Student: The target is a bacterial HMA domain-containing protein: MKTLDLKIEGMSCGHCVMAVKKELSKLTGVTVESVEVGKARVQIDDAAVSPERLKKAIEEAGYRVVAYS

The starting design is an antibody Fv: VH: QVQLVQSGAEVKKPGSSVKVSCKASGGTIYNFYVSWVRQAPGQGLEWMGGIMPKKGRTNYAQKFQGRVTITADESTSTAYMELSSLRSEDTAVYYCAREGNYSGDEDLSEDDFEDIWGQGTTVTVSS VL: QSALTQPASVSASPGQSITISCTGTSSDVDVLDYVSWYQQHPGKAPKLLIFDVSKRPSGVSHRFSGSKSGNTASLTISGLQAEDEADYYCASMTLDLDEVFGTGTKVTVL

Co-folded model of the target and the binder:
Amino acid sequence: MKTLDLKIEGMSCGHCVMAVKKELSKLTGVTVESVEVGKARVQIDDAAVSPERLKKAIEEAGYRVVAYS
Amino acid sequence: QVQLVQSGAEVKKPGSSVKVSCKASGGTIYNFYVSWVRQAPGQGLEWMGGIMPKKGRTNYAQKFQGRVTITADESTSTAYMELSSLRSEDTAVYYCAREGNYSGDEDLSEDDFEDIWGQGTTVTVSS
Amino acid sequence: QSALTQPASVSASPGQSITISCTGTSSDVDVLDYVSWYQQHPGKAPKLLIFDVSKRPSGVSHRFSGSKSGNTASLTISGLQAEDEADYYCASMTLDLDEVFGTGTKVTVL
């Protein structure tokens, strides 16, 4: 499992935080550690999920990933 | 200065419907989450649902599912809440509230966030 | 949908500090992930004091602070003033994006 920190644009409210958490929680191989306005921390199984899949899930919630670390 | 101005008080009979409007003046609701919250006399706050017009997302509290409809009109910057099959226990003050919205990729600060509430609309349901 | 539990009332003298608790049930997982606090004076709309557990909007006095530990969120009002006499509500959000308000606390300044 690898820890990944995401910086996310367009998040501004509690409903935004929970919408991102909901979409990330749907992904197999992803454990959501925290979601806050503007950022998320996840643990991923590198064999099961790619950073591109994370980016797509957040785009489904209506936001944009601008950095990984 | 952004204000939310709600429609006036209403007196309704049981079984009817009410539609409350919430118009933003000096600003917009398009890219903001707008919640509807009610408060019966002497009681606490009760969330009914909300809408994010830009994302097309609408949420309803389970208690009101099937009786409440929340919509928005982008051209007039107005949100609406309609409650059907009214009962005496629906007598309350109904508020709309626009949640704060931060732009950009900076961390939130106390200076960047402010909610805005309408003045409330009293709905009285009596036979 | 569960309400968040708050004490019904809290009172203190001017200049003192008070803390209002807001407790979710453990069966409602993630109820306290995003916590807000609202102040409501009689006859007026609520006003946001704290969002995202501990953050203060501009224009809100630094006398108001928020925190969370376990399944309990707390609002602290330091340097209590007469104008702080009001009702206070916590709120949180479920993963189904339902918002839940606390039962409310009446603060009386003695």
């Amino acid at each position: 499992m690898k820890t990944l920190d995401l910086k996310i644009e367009g998040m501004s409210c509690g409903h935004c935080v929970m919408a991102v958490k909901k979409e990330l929680s749907k992904l197999t191989g992803v454990t959501v550690e925290s979601v806050e306005v503007g950022k998320a921390r996840v643990q991923i199984d590198d064999a099961a999920v790619s950073p591109e899949r994370l980016k797509k899930a957040i785009e489904e919630a209506g936001y944009r990933v601008v950095a990984y670390s | 200065q952004v204000q939310l101005v709600q429609s006036g008080a209403e007196v309704k009979k049981p079984g009817s419907s009410v539609k409350v409007s919430c118009k933003a003046s000096g600003g917009t609701i398009y890219n903001f989450y707008v919640s509807w919250v009610r408060q019966a006399p002497g009681q606490g706050l009760e969330w009914m649902g909300g809408i994010m017009p830009k994302k097309g997302r609408t949420n309803y509290a389970q208690k009101f599912q099937g009786r409440v409809t929340i919509t928005a009109d982008e051209s007039t910057s107005t949100a609406y809440m309609e409650l059907s099959s009214l009962r005496s226990e629906d007598t309350a003050v109904y508020y709309c509230a626009r949640e704060g919205n931060y732009s950009g990729d900076e961390d939130l600060s106390e200076d960047d966030f402010e909610d805005i509430w309408g003045q409330g609309t009293t709905v009285t349901v009596s036979s | 949908q569960s309400a968040l539990t708050q004490p019904a009332s809290v009172s203190a003298s001017p200049g003192q500090s008070i803390t209002i608790s807001c407790t979710g049930t453990s069966s409602d997982v993630d109820v306290l992930d995003y916590v807000s606090w609202y102040q409501q004076h009689p006859g007026k709309a609520p006003k946001l004091l704290i969002f995202d557990v501990s953050k203060r909007p501009s224009g809100v006095s630094h006398r108001f602070s928020g925190s969370k530990s376990g399944n309990t969120a707390s609002l602290t009002i330091s340097g209590l003033q007469a104008e702080d006499e009001a009702d206070y509500y916590c709120a949180s959000m479920t993963l189904d994006l339902d918002e839940v308000f606390g039962t409310g606390t009446k603060v009386t300044v003695l």

How does it sit?

Tutor: Every structure here is predicted, and every binding verdict is computed from those structures rather than measured. Numbering runs sequentially along each chain, with HC and LC marking the binder's heavy and light chains. The HC loops meet target S12, C13 and H15, while the LC loops cover the target helix from G14 to K21.

Student: HC Y33 rests against target C13 and H15, hydrogen-bonding to the latter. Would HC Y33L make binding worse or better?

Tutor: Neither, by prediction, so the baseline stays. Leucine still touches both residues. The hydrogen bond goes, but new contacts from HC M52 and K55 may compensate.

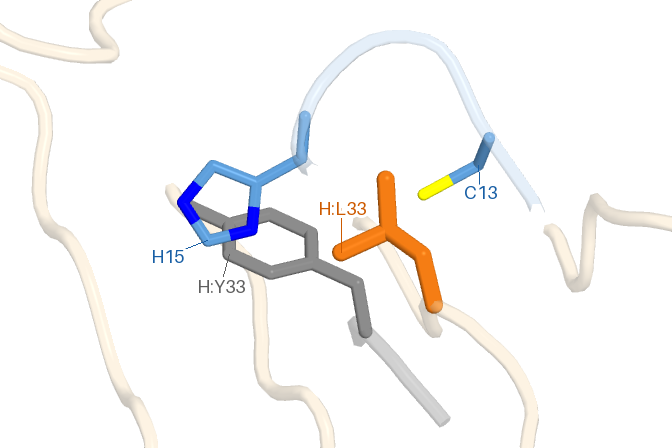
HC Y33L beside target C13 and H15, with the old side chain gray, the new orange and target residues blue. Each close-up shows one of several predicted models, with close polar atoms joined by dashes; a bond that most other predictions lack is treated as absent in the text.

Student: HC G104 grazes target E9, and LC T94 grazes target M18. How should HC G104A with LC T94G rank?

Tutor: Above the baseline in predicted binding, so both carry forward. Neither gains a contact, but the HC N31 backbone now hydrogen-bonds to target S12. The loops may settle differently, though neither mutation can be credited alone.

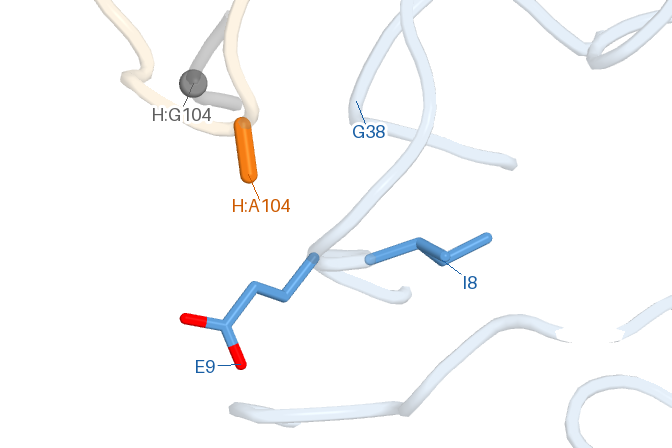
HC G104A near target I8, E9 and G38, with the old binder laid onto the new pose.

Student: LC M93 lies against target H15 and M18. Would I regret ordering LC M93I?

Tutor: No, predicted binding improves, and it joins the baseline. Isoleucine touches target G14 as well, while H15 gains contacts with HC W47, LC E99 and the LC L97 backbone. The shorter, branched side chain probably lets its neighbours close around that histidine.

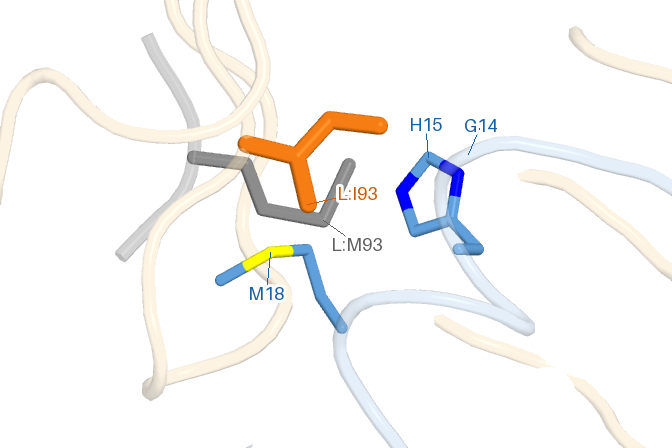
LC M93I beside target G14, H15 and M18.

Student: HC Y33 touches target C13 and H15, HC D105 sits near the like-charged target E9, and LC D52 brushes target V35 and E36. What happens to affinity with HC Y33S, HC D105E and LC D52S?

Tutor: Predicted affinity holds steady, and the baseline stays. HC S33 keeps only target C13, while the other two make marginal contact. Reduced repulsion near E9 might offset the lost packing.

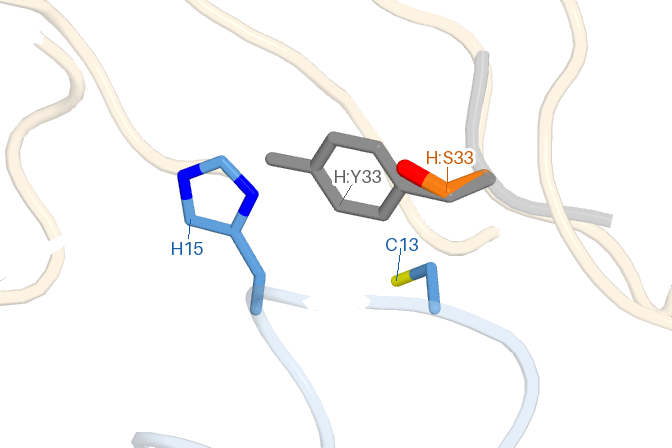
HC Y33S beside target C13 and H15.

Student: HC F32, M52 and G100 all skim target S12, with HC M52 also near target C16 and HC G100 near target C13. HC F32H, M52T and G100H: keep or toss?

Tutor: Toss; modelled binding worsens. HC H32 and T52 make no lasting contact, and HC H100 remains peripheral. HC N101 loses its backbone hydrogen bond with target S12, a plausible cause that cannot be assigned to one mutation.

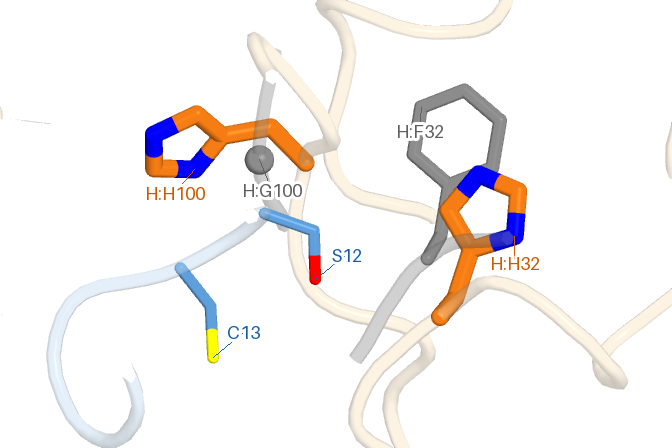
HC G100H and F32H near target S12 and C13.

Student: LC I93 covers target G14, H15 and M18; LC L95 covers M18, K21 and K22; and LC L97 meets H15, M18 and A19. Should we expect improvement from LC I93R, L95S and L97K?

Tutor: No, expect a steep decline. This candidate cannot be placed reliably on the target, so its contacts are unknown. Charged and polar replacements probably dismantle the hydrophobic patch around target M18.

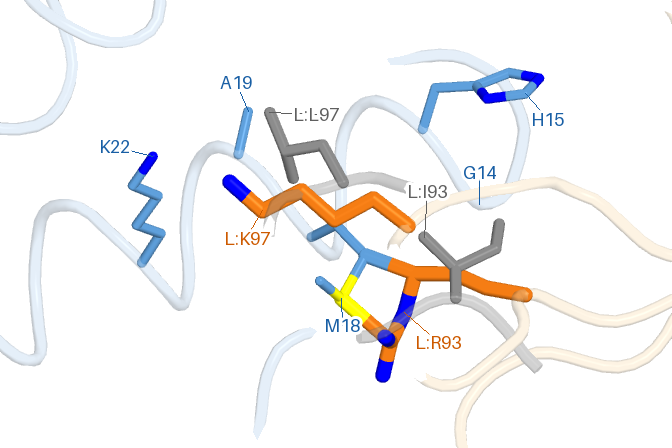
LC I93R and L97K with target G14, H15, M18, A19 and K22.

Student: HC T58 has no stable contact, and HC A104 only skirts target I8 through M11. Would HC T58I with A104S bind worse or better?

Tutor: Neither is predicted, so the baseline stands. Both new residues lack a steady partner, which probably explains the indifference.

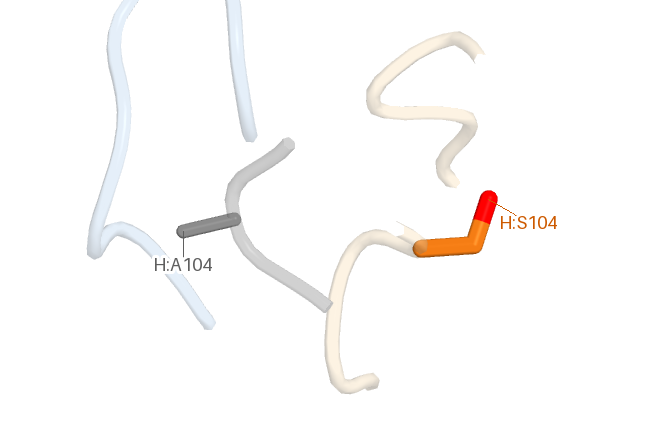
HC A104S, with the old binder laid onto the new pose and no target residue close enough to draw.

Student: LC D33 touches target M18 and forms a salt bridge with K21, while LC I93 covers target G14, H15 and M18. Where should LC D33E with I93M rank?

Tutor: Below the baseline in computed binding. Both positions keep their partners, but target H15 loses HC W47, LC E99 and the LC L97 backbone bond. Those arrived with isoleucine, which points to the reversion, although LC D33E may contribute.

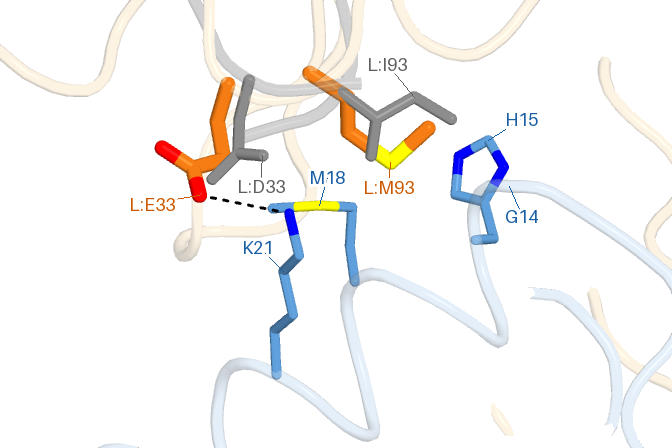
LC I93M and D33E beside target G14, H15, M18 and K21.

Student: HC F32 and G100 sit at the edge of target S12, and HC Y102 now has no steady partner. Would I regret ordering HC F32Y, G100L and Y102Q?

Tutor: No, binding is predicted to improve, and all three carry forward. HC Q102 nestles against target S12 and V37, taking over the backbone bond to S12 from HC N101. HC Y32 and L100 make little or no contact. The trio may reseat the loop, since a backbone bond does not itself require glutamine.

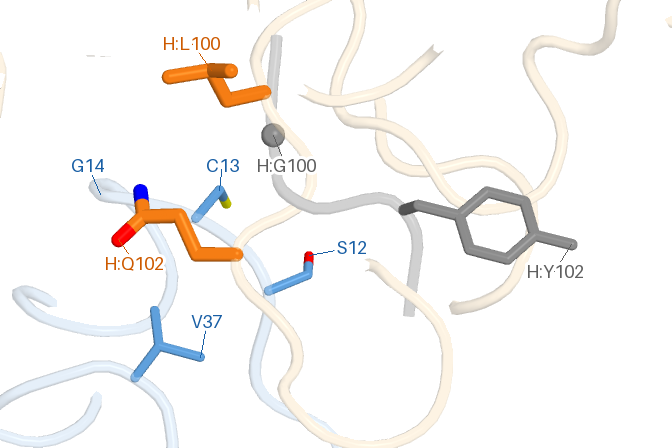
HC Y102Q and G100L near target S12, C13, G14 and V37, with the old binder laid onto the new pose.

Student: LC E99 leans on target H15. What happens to affinity with LC E99D?

Tutor: Predicted affinity falls, so the baseline stays. The aspartate hydrogen-bonds to target H15, as does HC E99 on the other chain. However, packing is lost between HC Y33 and target C13, HC W47 and target H15, and LC D33 and target K21. In this setting, those losses may outweigh the new bonds.

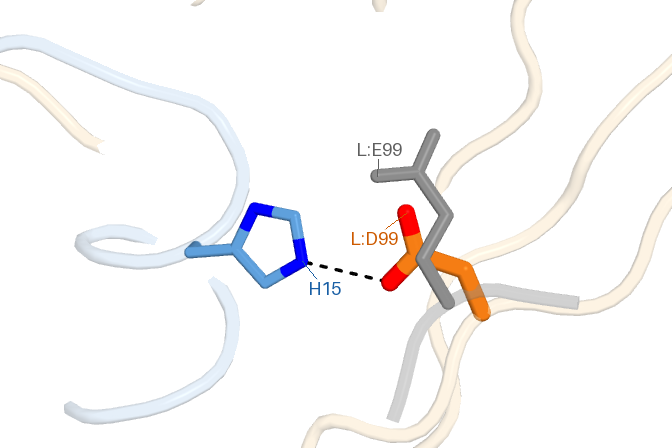
LC E99D beside target H15.

Student: HC P53 and LC D98 have no regular target contact, and LC E99 still leans on target H15. HC P53Q, LC D98V and LC E99D: keep or toss?

Tutor: Keep; modelled binding improves, making this the baseline. LC D99 again bonds to target H15, HC E99 engages target C13 and G14, and HC M52 reaches target C16, though some contacts around C13 and H15 disappear. Since LC E99D alone fares worse, one or both companions presumably tip the balance. Neither touches the target steadily, so the contacts don't show how.

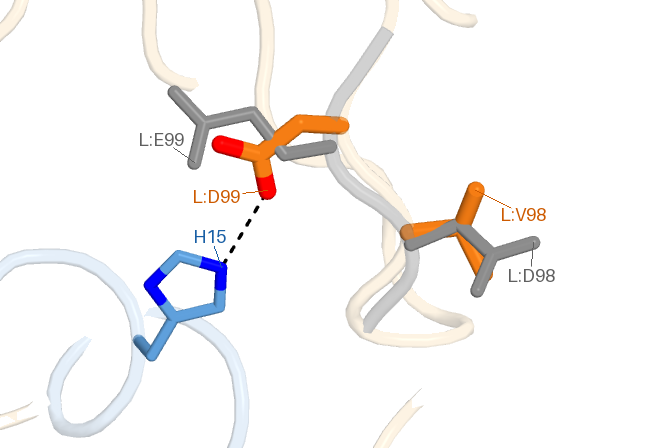
LC E99D and D98V near target H15.

Student: LC Y34 lies across target G14, V17 and M18. Should we expect LC Y34W to improve things?

Tutor: No, expect a decline. Tryptophan touches the same residues, so the contacts offer no explanation. Its larger ring may fit the helix less comfortably.

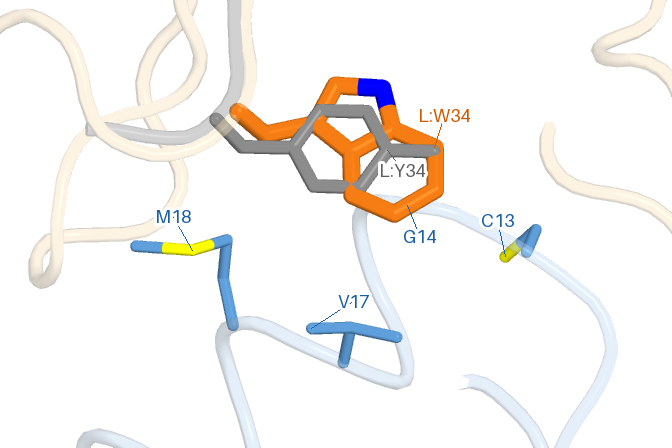
LC Y34W beside target C13, G14, V17 and M18.

Student: HC S103 just reaches target V37. Would HC S103D make binding worse or better?

Tutor: Neither, as modelled, and it is not carried forward. Aspartate settles against target S12, apparently adding little.

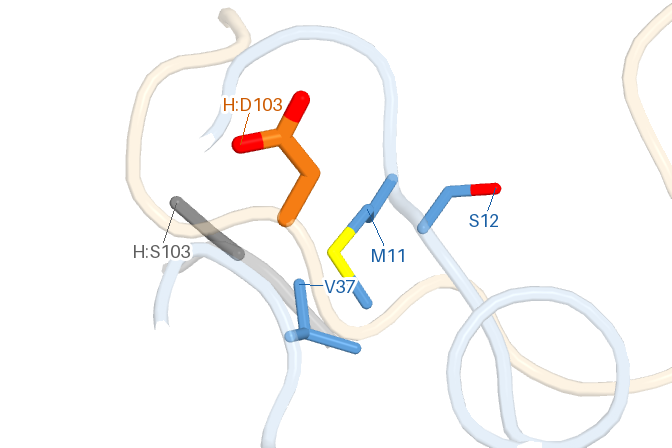
HC S103D near target M11, S12 and V37.

Student: HC Y33 touches target H15, HC Q102 holds target S12, C13 and V37, and LC L95 spans target M18, K21 and K22. How should a candidate with HC Y33A, HC Q102V and LC L95W rank?

Tutor: Far below the baseline in predicted binding. HC A33 still touches H15, but HC V102 loses the backbone bond and most packing, and LC W95 retains only K22. Loosening both patches together probably explains the drop.

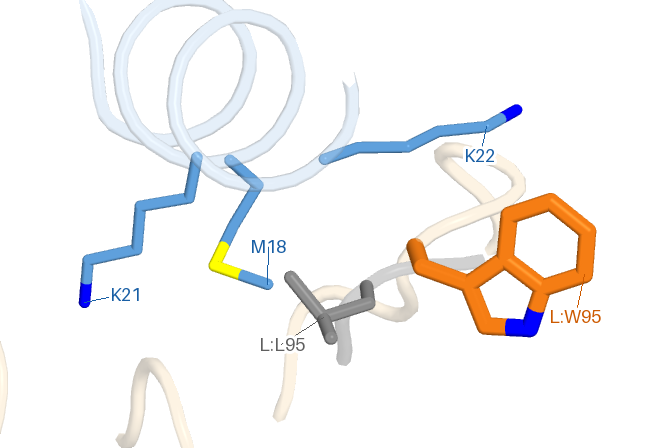
LC L95W beside target M18, K21 and K22.

Student: HC Q102 and LC L95 start with those same partners, and LC I93 covers target G14, H15 and M18. Would I regret ordering HC Q102Y, LC I93M and LC L95Q?

Tutor: Probably; predicted binding gets much worse. HC Y102 preserves the backbone bond and packing, but LC M93 loses target M18 and LC Q95 loses target K22. A weaker hydrophobic grip on the helix seems likely, though the mutations are not separated here.

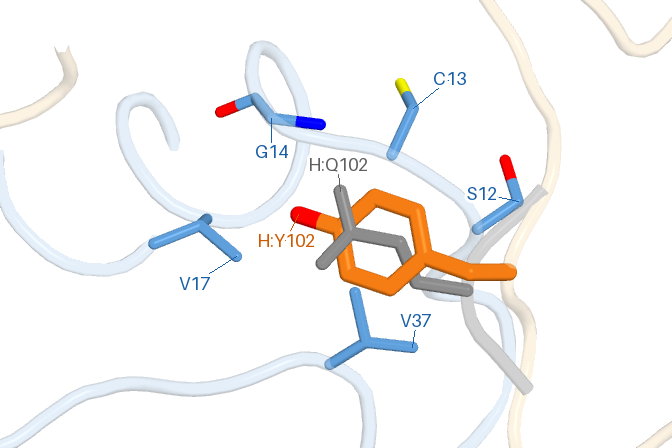
HC Q102Y beside target S12, C13, G14, V17 and V37.

Student: Which design comes out best overall?

Tutor: The one carrying HC F32Y, P53Q, G100L, Y102Q and G104A with LC M93I, T94G, D98V and E99D. It is predicted to bind far better than the start, with a confidently modelled interface: VH: QVQLVQSGAEVKKPGSSVKVSCKASGGTIYNYYVSWVRQAPGQGLEWMGGIMQKKGRTNYAQKFQGRVTITADESTSTAYMELSSLRSEDTAVYYCARELNQSADEDLSEDDFEDIWGQGTTVTVSS VL: QSALTQPASVSASPGQSITISCTGTSSDVDVLDYVSWYQQHPGKAPKLLIFDVSKRPSGVSHRFSGSKSGNTASLTISGLQAEDEADYYCASIGLDLVDVFGTGTKVTVL

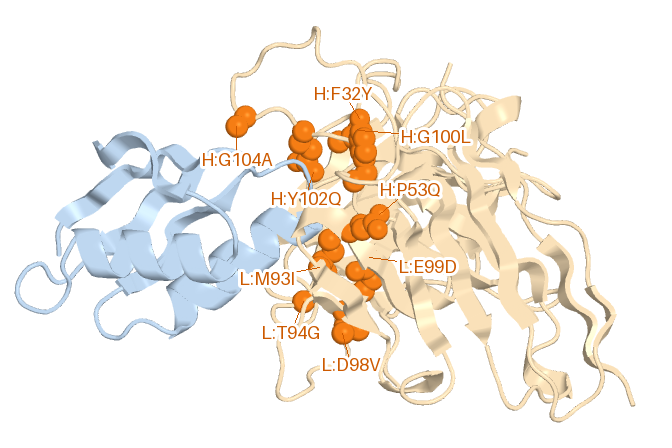
The final complex, with the target pale blue, the binder pale orange and side chains that differ from the start as orange spheres.

Student: What does this target want from a binder?

Tutor: The predictions favor aliphatic side chains around target M18, namely LC I93, L95 and L97, with tyrosine at LC 34 alongside. In the favored design, HC E99 and LC D99 hydrogen-bond to target H15, although that aspartate comes out ahead only with its companion mutations. HC Q102 pairs backbones with target S12 and rests against C13 and V37. At the rim, LC D33 and K55 form salt bridges with target K21 and E36 respectively, while HC K55 and R57 reach target A61 through Y63.

HC 33 and 103 tolerate some change. The predictions disfavor methionine at LC 93, tryptophan at LC 34, combinations that lose the backbone pairing with target S12, and especially combinations that put charged, polar or oversized side chains into the hydrophobic LC patch.